Substitutions in an antibody Fv modelled against Cas2

The target was the CRISPR-associated endoribonuclease Cas2 from Bacillota: MFVIVAYDVSSSRGTKIMKICRKYLHHVQKSVFEGTITEAKLKQLQRELKNTLIPDLDKVSIYCLDSIKYASKIQIGAVEDMDIFL

The starting Fv comprised a heavy and a light variable domain: VH: EVQLVESGGGVVQPGGSLRLSCAASGFTSGVLFMSWIRQAPGKGLEWVSGILATGSRKYYRDSVKGRFTISRDNSRKTLYLQMNSLRAEDTAVYYCARFALRLSESDDGDYWGQGTTVTVSS VL: DIVMTQTPLSLPVTPGEPASISCRSNQDLLNSNGNNLLEWYLQKPGQSPRLLIYKASNRFSGVPDRFSGSGAGTDFTLRISRVEAEDVGVYYCMQALQAPLTFGQGTKVDIK

The site combined a strand surface bearing Phe2, Ile4, Glu34 and Tyr63, the segment from Asp66 to Ala71, and the C-terminal tail ending at Leu86. Numbering is sequential along each chain rather than following an antibody scheme. Antibody residues are marked heavy or light, and all others belong to Cas2. All structures and changes in binding described here were computed, and none was measured.

The first mutant changed heavy alanine 53 to proline and heavy arginine 57 to lysine, CDR-H2 residues that had rested on Phe85 and Phe2, respectively. The pair was predicted to boost binding and became the running best. Heavy Lys57 stayed on Phe2, while heavy Pro53 lay against Ile4 and Leu86. Proline may have filled this nonpolar space while stiffening the loop, although its contribution was not isolated.

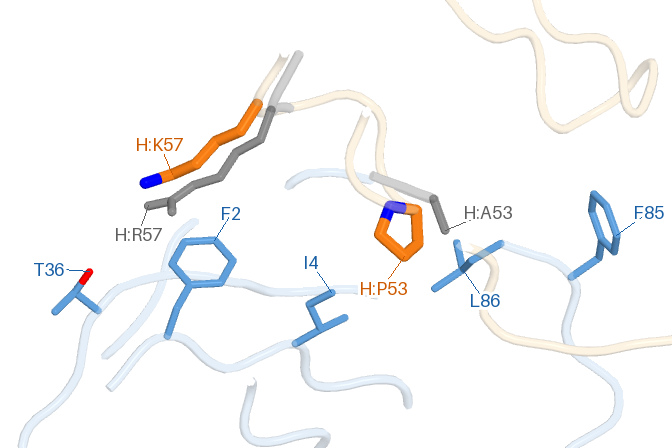
Heavy alanine 53 to proline and arginine 57 to lysine near Cas2 Phe2, Ile4, Phe85 and Leu86, with old side chains gray, new ones orange and target residues blue. Only one of the repeated predictions is pictured each time, with dashes for its possible hydrogen bonds; a bond that most other predictions lack is treated as absent in the text.

Heavy phenylalanine 33 to methionine, at a CDR-H1 contact with Ile68 and Lys69, was combined with heavy lysine 57 to leucine, over Phe2. The modelled interaction got weaker. Both replacements kept their partners, so the contacts offered no explanation, though a flexible methionine may have fitted less snugly than a flat ring.

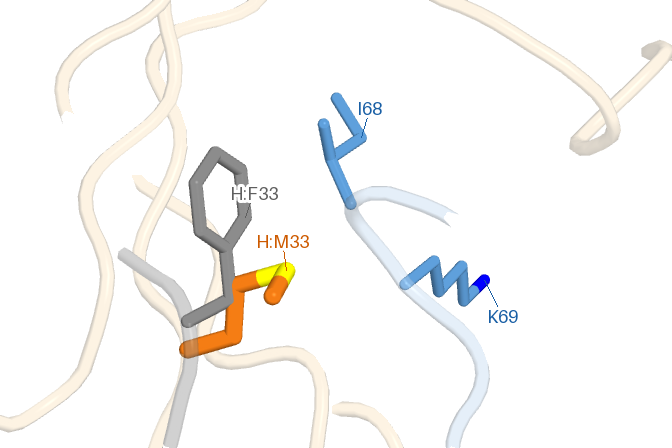
Heavy phenylalanine 33 to methionine beside Cas2 Ile68 and Lys69.

Another mutant paired heavy lysine 57 to methionine, again at Phe2, with light leucine 97 to asparagine, where CDR-L3 grazed Ser67. These substitutions were predicted to diminish binding. Each position kept its contact, but heavy Pro53 parted from Ile4, suggesting a less favorable seating of CDR-H2.

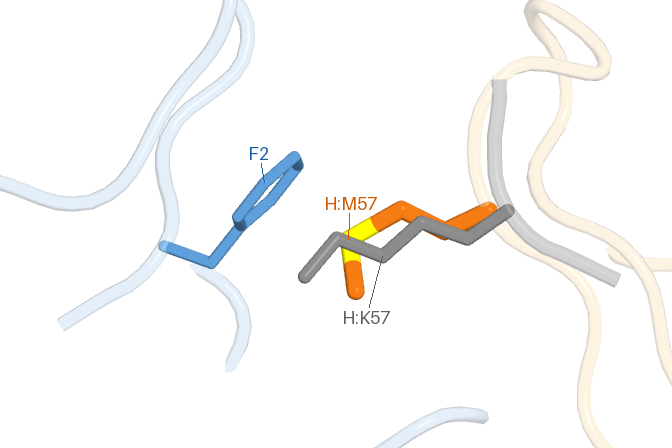
Heavy lysine 57 to methionine beside Cas2 Phe2.

In CDR-H3, heavy phenylalanine 99 to tyrosine altered a contact with Lys69, and heavy leucine 103 to glutamate replaced a residue lying against Tyr63, Ala71 and Lys73. The modelled interaction got stronger, making this the running best. Heavy Tyr99 remained on Lys69, whereas heavy Glu103 only skimmed Ala71. Lost packing could hardly explain a gain, but added polarity and negative charge perhaps suited the lysine-bearing surface.

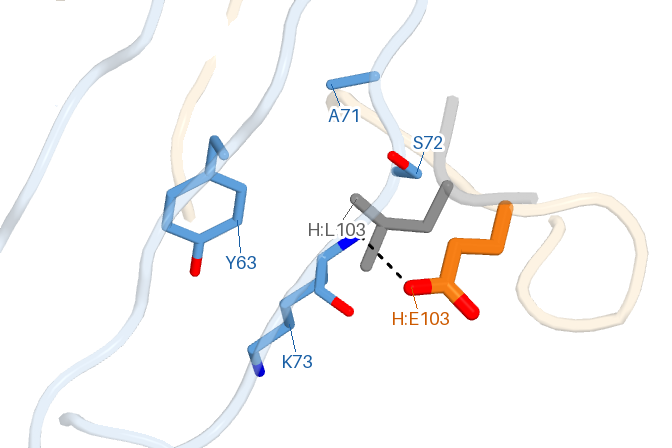
Heavy leucine 103 to glutamate near Cas2 Tyr63, Ala71, Ser72 and Lys73.

Light glutamate 39 to glycine was tested with light leucine 101 to tyrosine. The glutamate, in CDR-L1, had formed a salt bridge with Lys69 and a hydrogen bond to Tyr70, and the leucine, in CDR-L3, had leaned on Ile68. Predicted binding diminished sharply, and the complex could not be modelled reliably. Lys69 had presumably lost a charge partner, and the tyrosine may also have crowded Ile68.

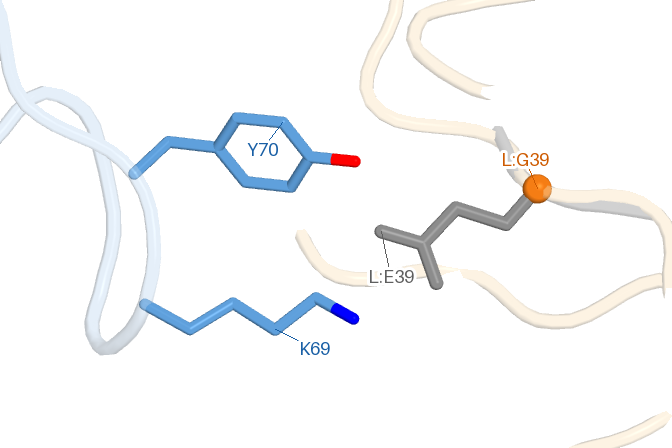
Light glutamate 39 to glycine, overlaid on the earlier design's pose, with Cas2 Lys69 and Tyr70.

Heavy glycine 30 to valine, where the CDR-H1 backbone was hydrogen-bonded to that of Ile84 and Leu86, accompanied heavy lysine 57 to tyrosine at Phe2. The result was a weaker modelled interaction. Heavy Tyr57 still met Phe2, but heavy Val30 merely brushed the tail and Tyr63. The lost backbone pairing may have required the close approach or unusual geometry that glycine allows.

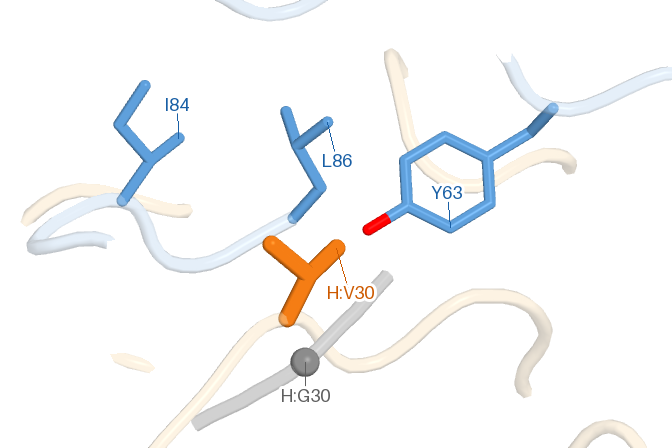
Heavy glycine 30 to valine near Cas2 Tyr63, Ile84 and Leu86.

Heavy valine 31 to threonine and heavy tyrosine 59 to histidine came next. The valine had touched Tyr63 and Leu86, and the tyrosine had covered Ile68. Binding was predicted to diminish. Heavy His59 retained Ile68 and heavy Thr31 hydrogen-bonded to the Leu86 backbone, but heavy Gly30 and Leu32 lost their bonds to the tail. The new pairing apparently did not repay the old.

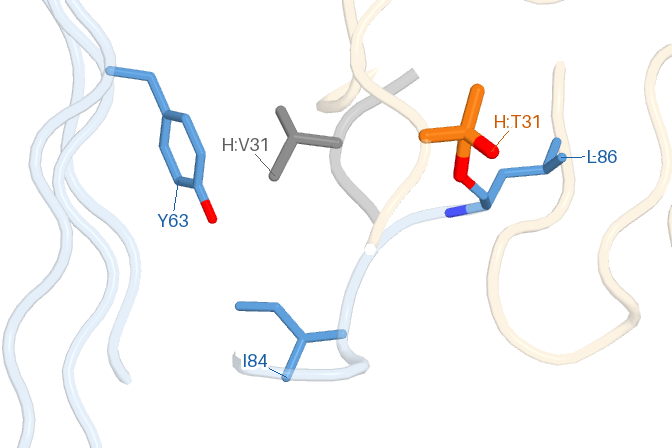
Heavy valine 31 to threonine near Cas2 Tyr63, Ile84 and Leu86.

Heavy lysine 57 to phenylalanine, facing Phe2, was joined by light asparagine 35 to glutamine, at the fringe of Asp66. The modelled interaction weakened. Both contacts persisted, but heavy Leu52 lost touch with Phe2, so the added ring may have displaced existing packing instead of extending it.

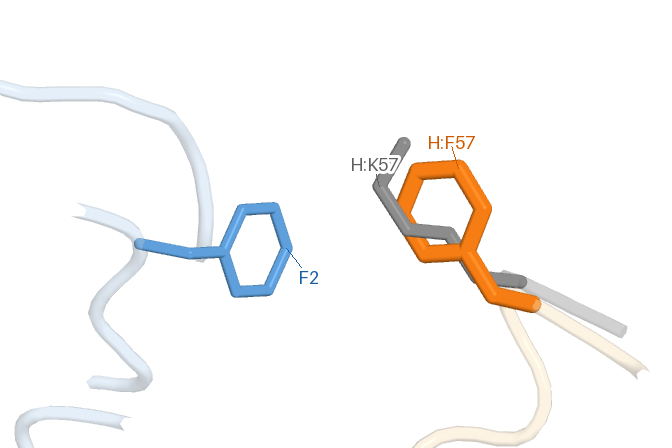
Heavy lysine 57 to phenylalanine beside Cas2 Phe2.

The following mutant carried heavy glutamate 103 to tryptophan and light alanine 96 to tyrosine. The glutamate had skimmed Ala71, while the alanine had sat against Lys69 and Tyr70, its backbone hydrogen-bonded to Ser67. The prediction was for greatly diminished binding. Heavy Trp103 reached Tyr63 and Lys73, and light Tyr96 kept its neighbors, but the Ser67 bond and those from heavy Gly30 to the tail disappeared. The extra bulk probably shifted the Fv on the site.

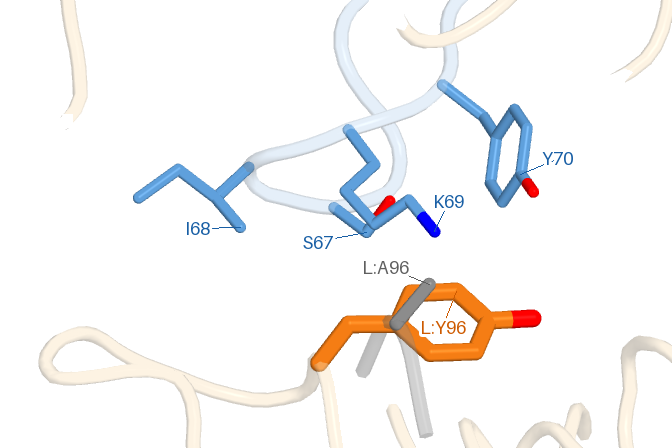
Light alanine 96 to tyrosine among Cas2 Ser67, Ile68, Lys69 and Tyr70.

Heavy threonine 28 to isoleucine, at a position then without a stable partner, was combined with light leucine 101 to serine, beside Ile68. The modelled interaction got weaker. Heavy Ile28 found no lasting contact, light Ser101 scarcely reached Ile68, and heavy Tyr59 lost that residue too. Serine was probably too small and polar to maintain the enclosure around Ile68.

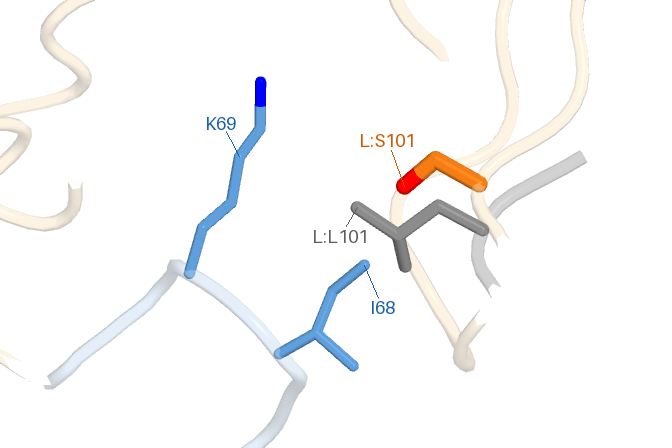
Light leucine 101 to serine beside Cas2 Ile68 and Lys69.

Heavy glutamate 105 to proline changed a CDR-H3 residue with no consistent contact, and light asparagine 31 to serine changed a CDR-L1 residue that grazed Asp66. Together they were predicted to boost binding, and the mutant became the running best. Heavy Pro105 settled on Tyr70, light Ser31 hydrogen-bonded to Asp66, and the backbones of heavy Arg102 and Glu103 paired with Ala71. Proline may have ordered the loop, and the shorter serine may have aligned better with the carboxylate.

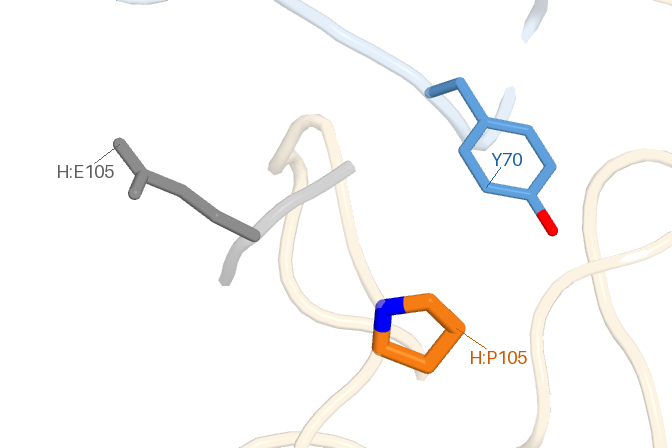
Heavy glutamate 105 to proline near Cas2 Tyr70, with the old binder overlaid on the new pose.

Heavy phenylalanine 27 to proline, which involved no regular target contact, was tried with heavy tyrosine 59 to leucine, on Ile68. Predicted binding diminished. Heavy Leu59 still touched Ile68 and heavy Pro27 remained unengaged, but heavy Lys57 left Phe2 and heavy Pro105 left Tyr70. Either a smaller cover for Ile68 or a distorted CDR-H1 could have unsettled the fit.

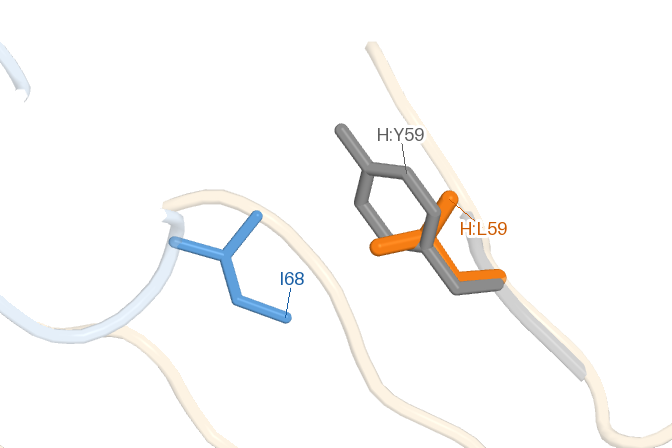
Heavy tyrosine 59 to leucine beside Cas2 Ile68.

Heavy proline 105 to valine and light tyrosine 54 to isoleucine both concerned Tyr70, which the proline had pressed against and the framework tyrosine had just reached. The mutant gave a weaker modelled interaction. Light Ile54 remained marginal and heavy Val105 had no stable contact, consistent with proline having held the loop toward Tyr70.

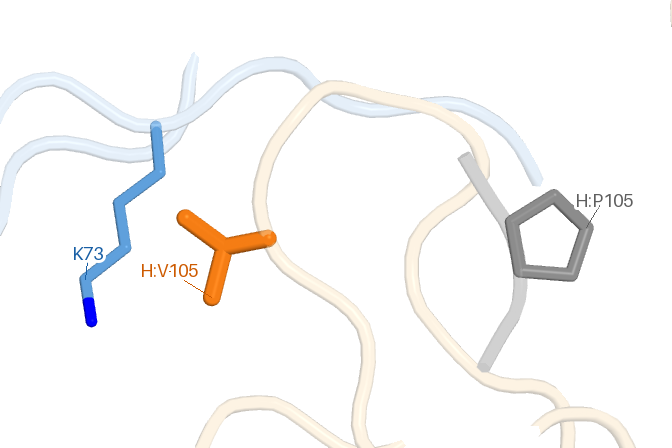
Heavy proline 105 to valine near Cas2 Lys73, with the old binder overlaid on the new pose.

Heavy serine 56 to glycine was paired with light glutamate 39 to isoleucine. The serine had hydrogen-bonded to Glu34, and the glutamate had engaged Lys69 and Tyr70. A steep fall in binding was predicted, with no dependable placement of the Fv. Neither replacement could supply those polar interactions, so the mutant probably lost an anchor on each chain.

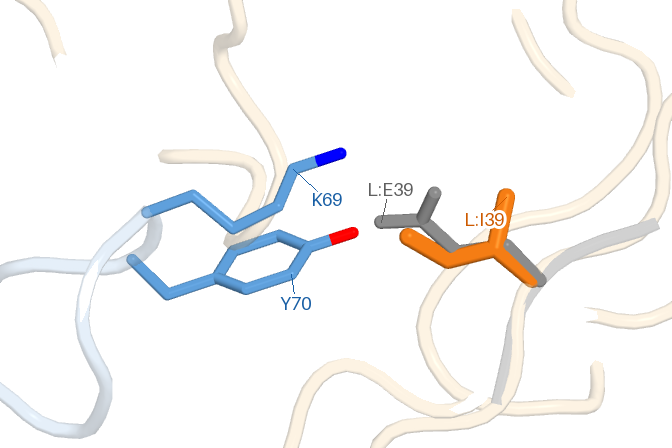
Light glutamate 39 to isoleucine, overlaid on the earlier design's pose, with Cas2 Lys69 and Tyr70.

Heavy glycine 30 to valine returned alongside heavy leucine 32 to tryptophan. Both original residues had paired with the backbone of the tail, and the leucine had also rested on Phe85. The modelled interaction got weaker. Heavy Trp32 kept Phe85 and heavy Val30 brushed Met82 and Phe85, but neither retained its hydrogen bonding, suggesting that larger side chains pushed the tail out of register.

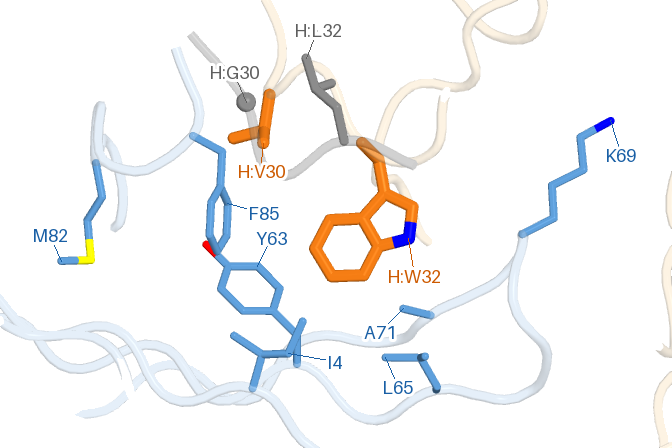
Heavy leucine 32 to tryptophan and glycine 30 to valine near Cas2 Tyr63, Met82 and Phe85.

Heavy serine 56 to glycine, at the hydrogen bond to Glu34, was then combined with light alanine 99 to valine, at the edge of Ile68. This was predicted to diminish binding severely. Light Val99 packed more fully on Ile68, but heavy Gly56 hardly touched Glu34. Two large losses now shared the glycine, implicating the missing hydroxyl, although it was never removed alone.

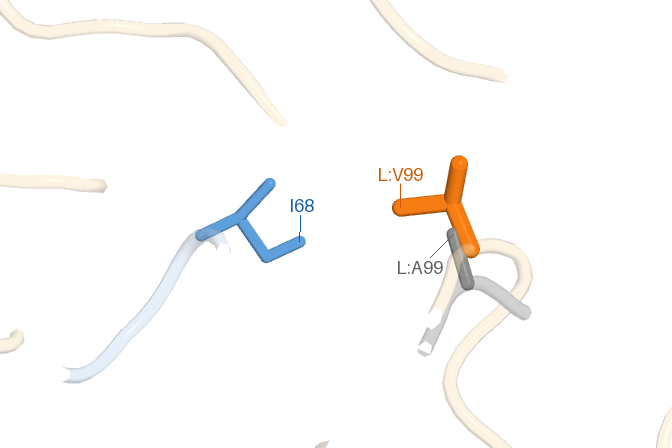
Light alanine 99 to valine beside Cas2 Ile68.

Heavy glycine 30 to aspartate and heavy leucine 32 to tyrosine altered the CDR-H1 residues paired with the Ile84 to Leu86 tail. The modelled interaction weakened. Heavy Asp30 hydrogen-bonded to Tyr63 and heavy Tyr32 met Leu86, but the backbone pairing was gone, as was a bond from heavy Arg72 to Leu86. The new side-chain contacts seemed insufficient compensation.

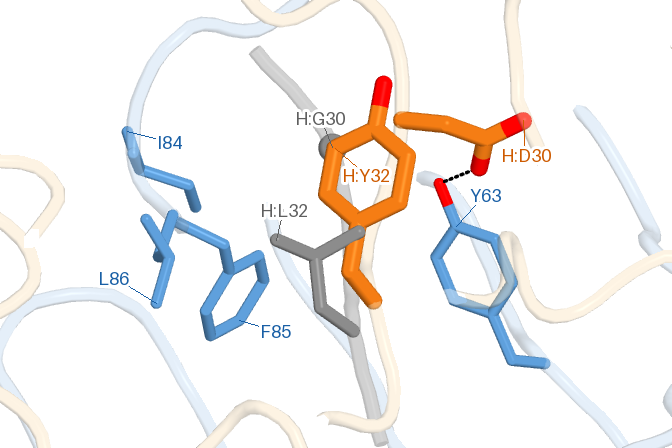
Heavy glycine 30 to aspartate and leucine 32 to tyrosine near Cas2 Tyr63, Ile84, Phe85 and Leu86.

Heavy proline 53 to lysine, against Ile4 and Leu86, was tested with light leucine 101 to lysine, against Ile68. Predicted binding dropped greatly, and no trustworthy arrangement of the complex emerged. Both substitutions put charge on nonpolar patches, and light Lys101 may also have been repelled by Lys69.

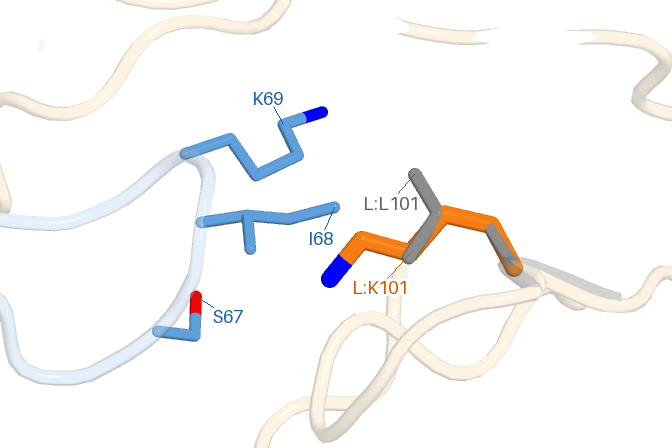
Light leucine 101 to lysine, overlaid on the earlier design's pose, with Cas2 Ser67, Ile68 and Lys69.

The best design overall carried heavy Pro53, Lys57, Tyr99, Glu103 and Pro105 with light Ser31. Its interface was modelled with confidence, and it was predicted to bind far better than the starting Fv.

Its sequence was: VH: EVQLVESGGGVVQPGGSLRLSCAASGFTSGVLFMSWIRQAPGKGLEWVSGILPTGSKKYYRDSVKGRFTISRDNSRKTLYLQMNSLRAEDTAVYYCARYALRESPSDDGDYWGQGTTVTVSS VL: DIVMTQTPLSLPVTPGEPASISCRSNQDLLSSNGNNLLEWYLQKPGQSPRLLIYKASNRFSGVPDRFSGSGAGTDFTLRISRVEAEDVGVYYCMQALQAPLTFGQGTKVDIK

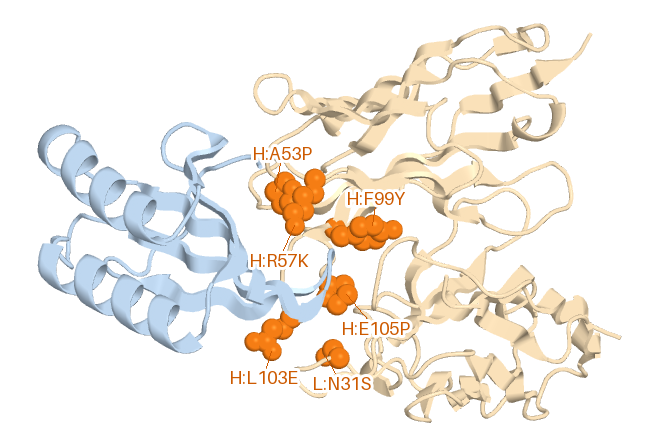
The final complex, with Cas2 pale blue, the Fv pale orange and side chains that differ from the start as orange spheres.

Because substitutions came in pairs, the preferences at single positions remained inferences. Around Asp66 to Ala71, the predictions favored an acid at light 39 for Lys69 and Tyr70, small residues at light 96 and light 31, the latter donating a hydrogen bond to Asp66, and an enclosure for Ile68 built from heavy Phe33, heavy Tyr59 and light Leu101. In CDR-H3 they favored heavy Tyr99, Glu103 and Pro105. On the strand surface they favored a hydroxyl at heavy 56 for Glu34, compact heavy Pro53 against Ile4 and Leu86, and heavy Lys57 over hydrophobic or aromatic replacements at Phe2. At the tail they favored heavy Gly30, Val31 and Leu32, which preserved the backbone pairing. The changes to avoid, on these predictions, were stripping Glu34 or Lys69 of a polar partner, placing charge on the nonpolar patches, and adding bulk where the backbones needed to approach closely.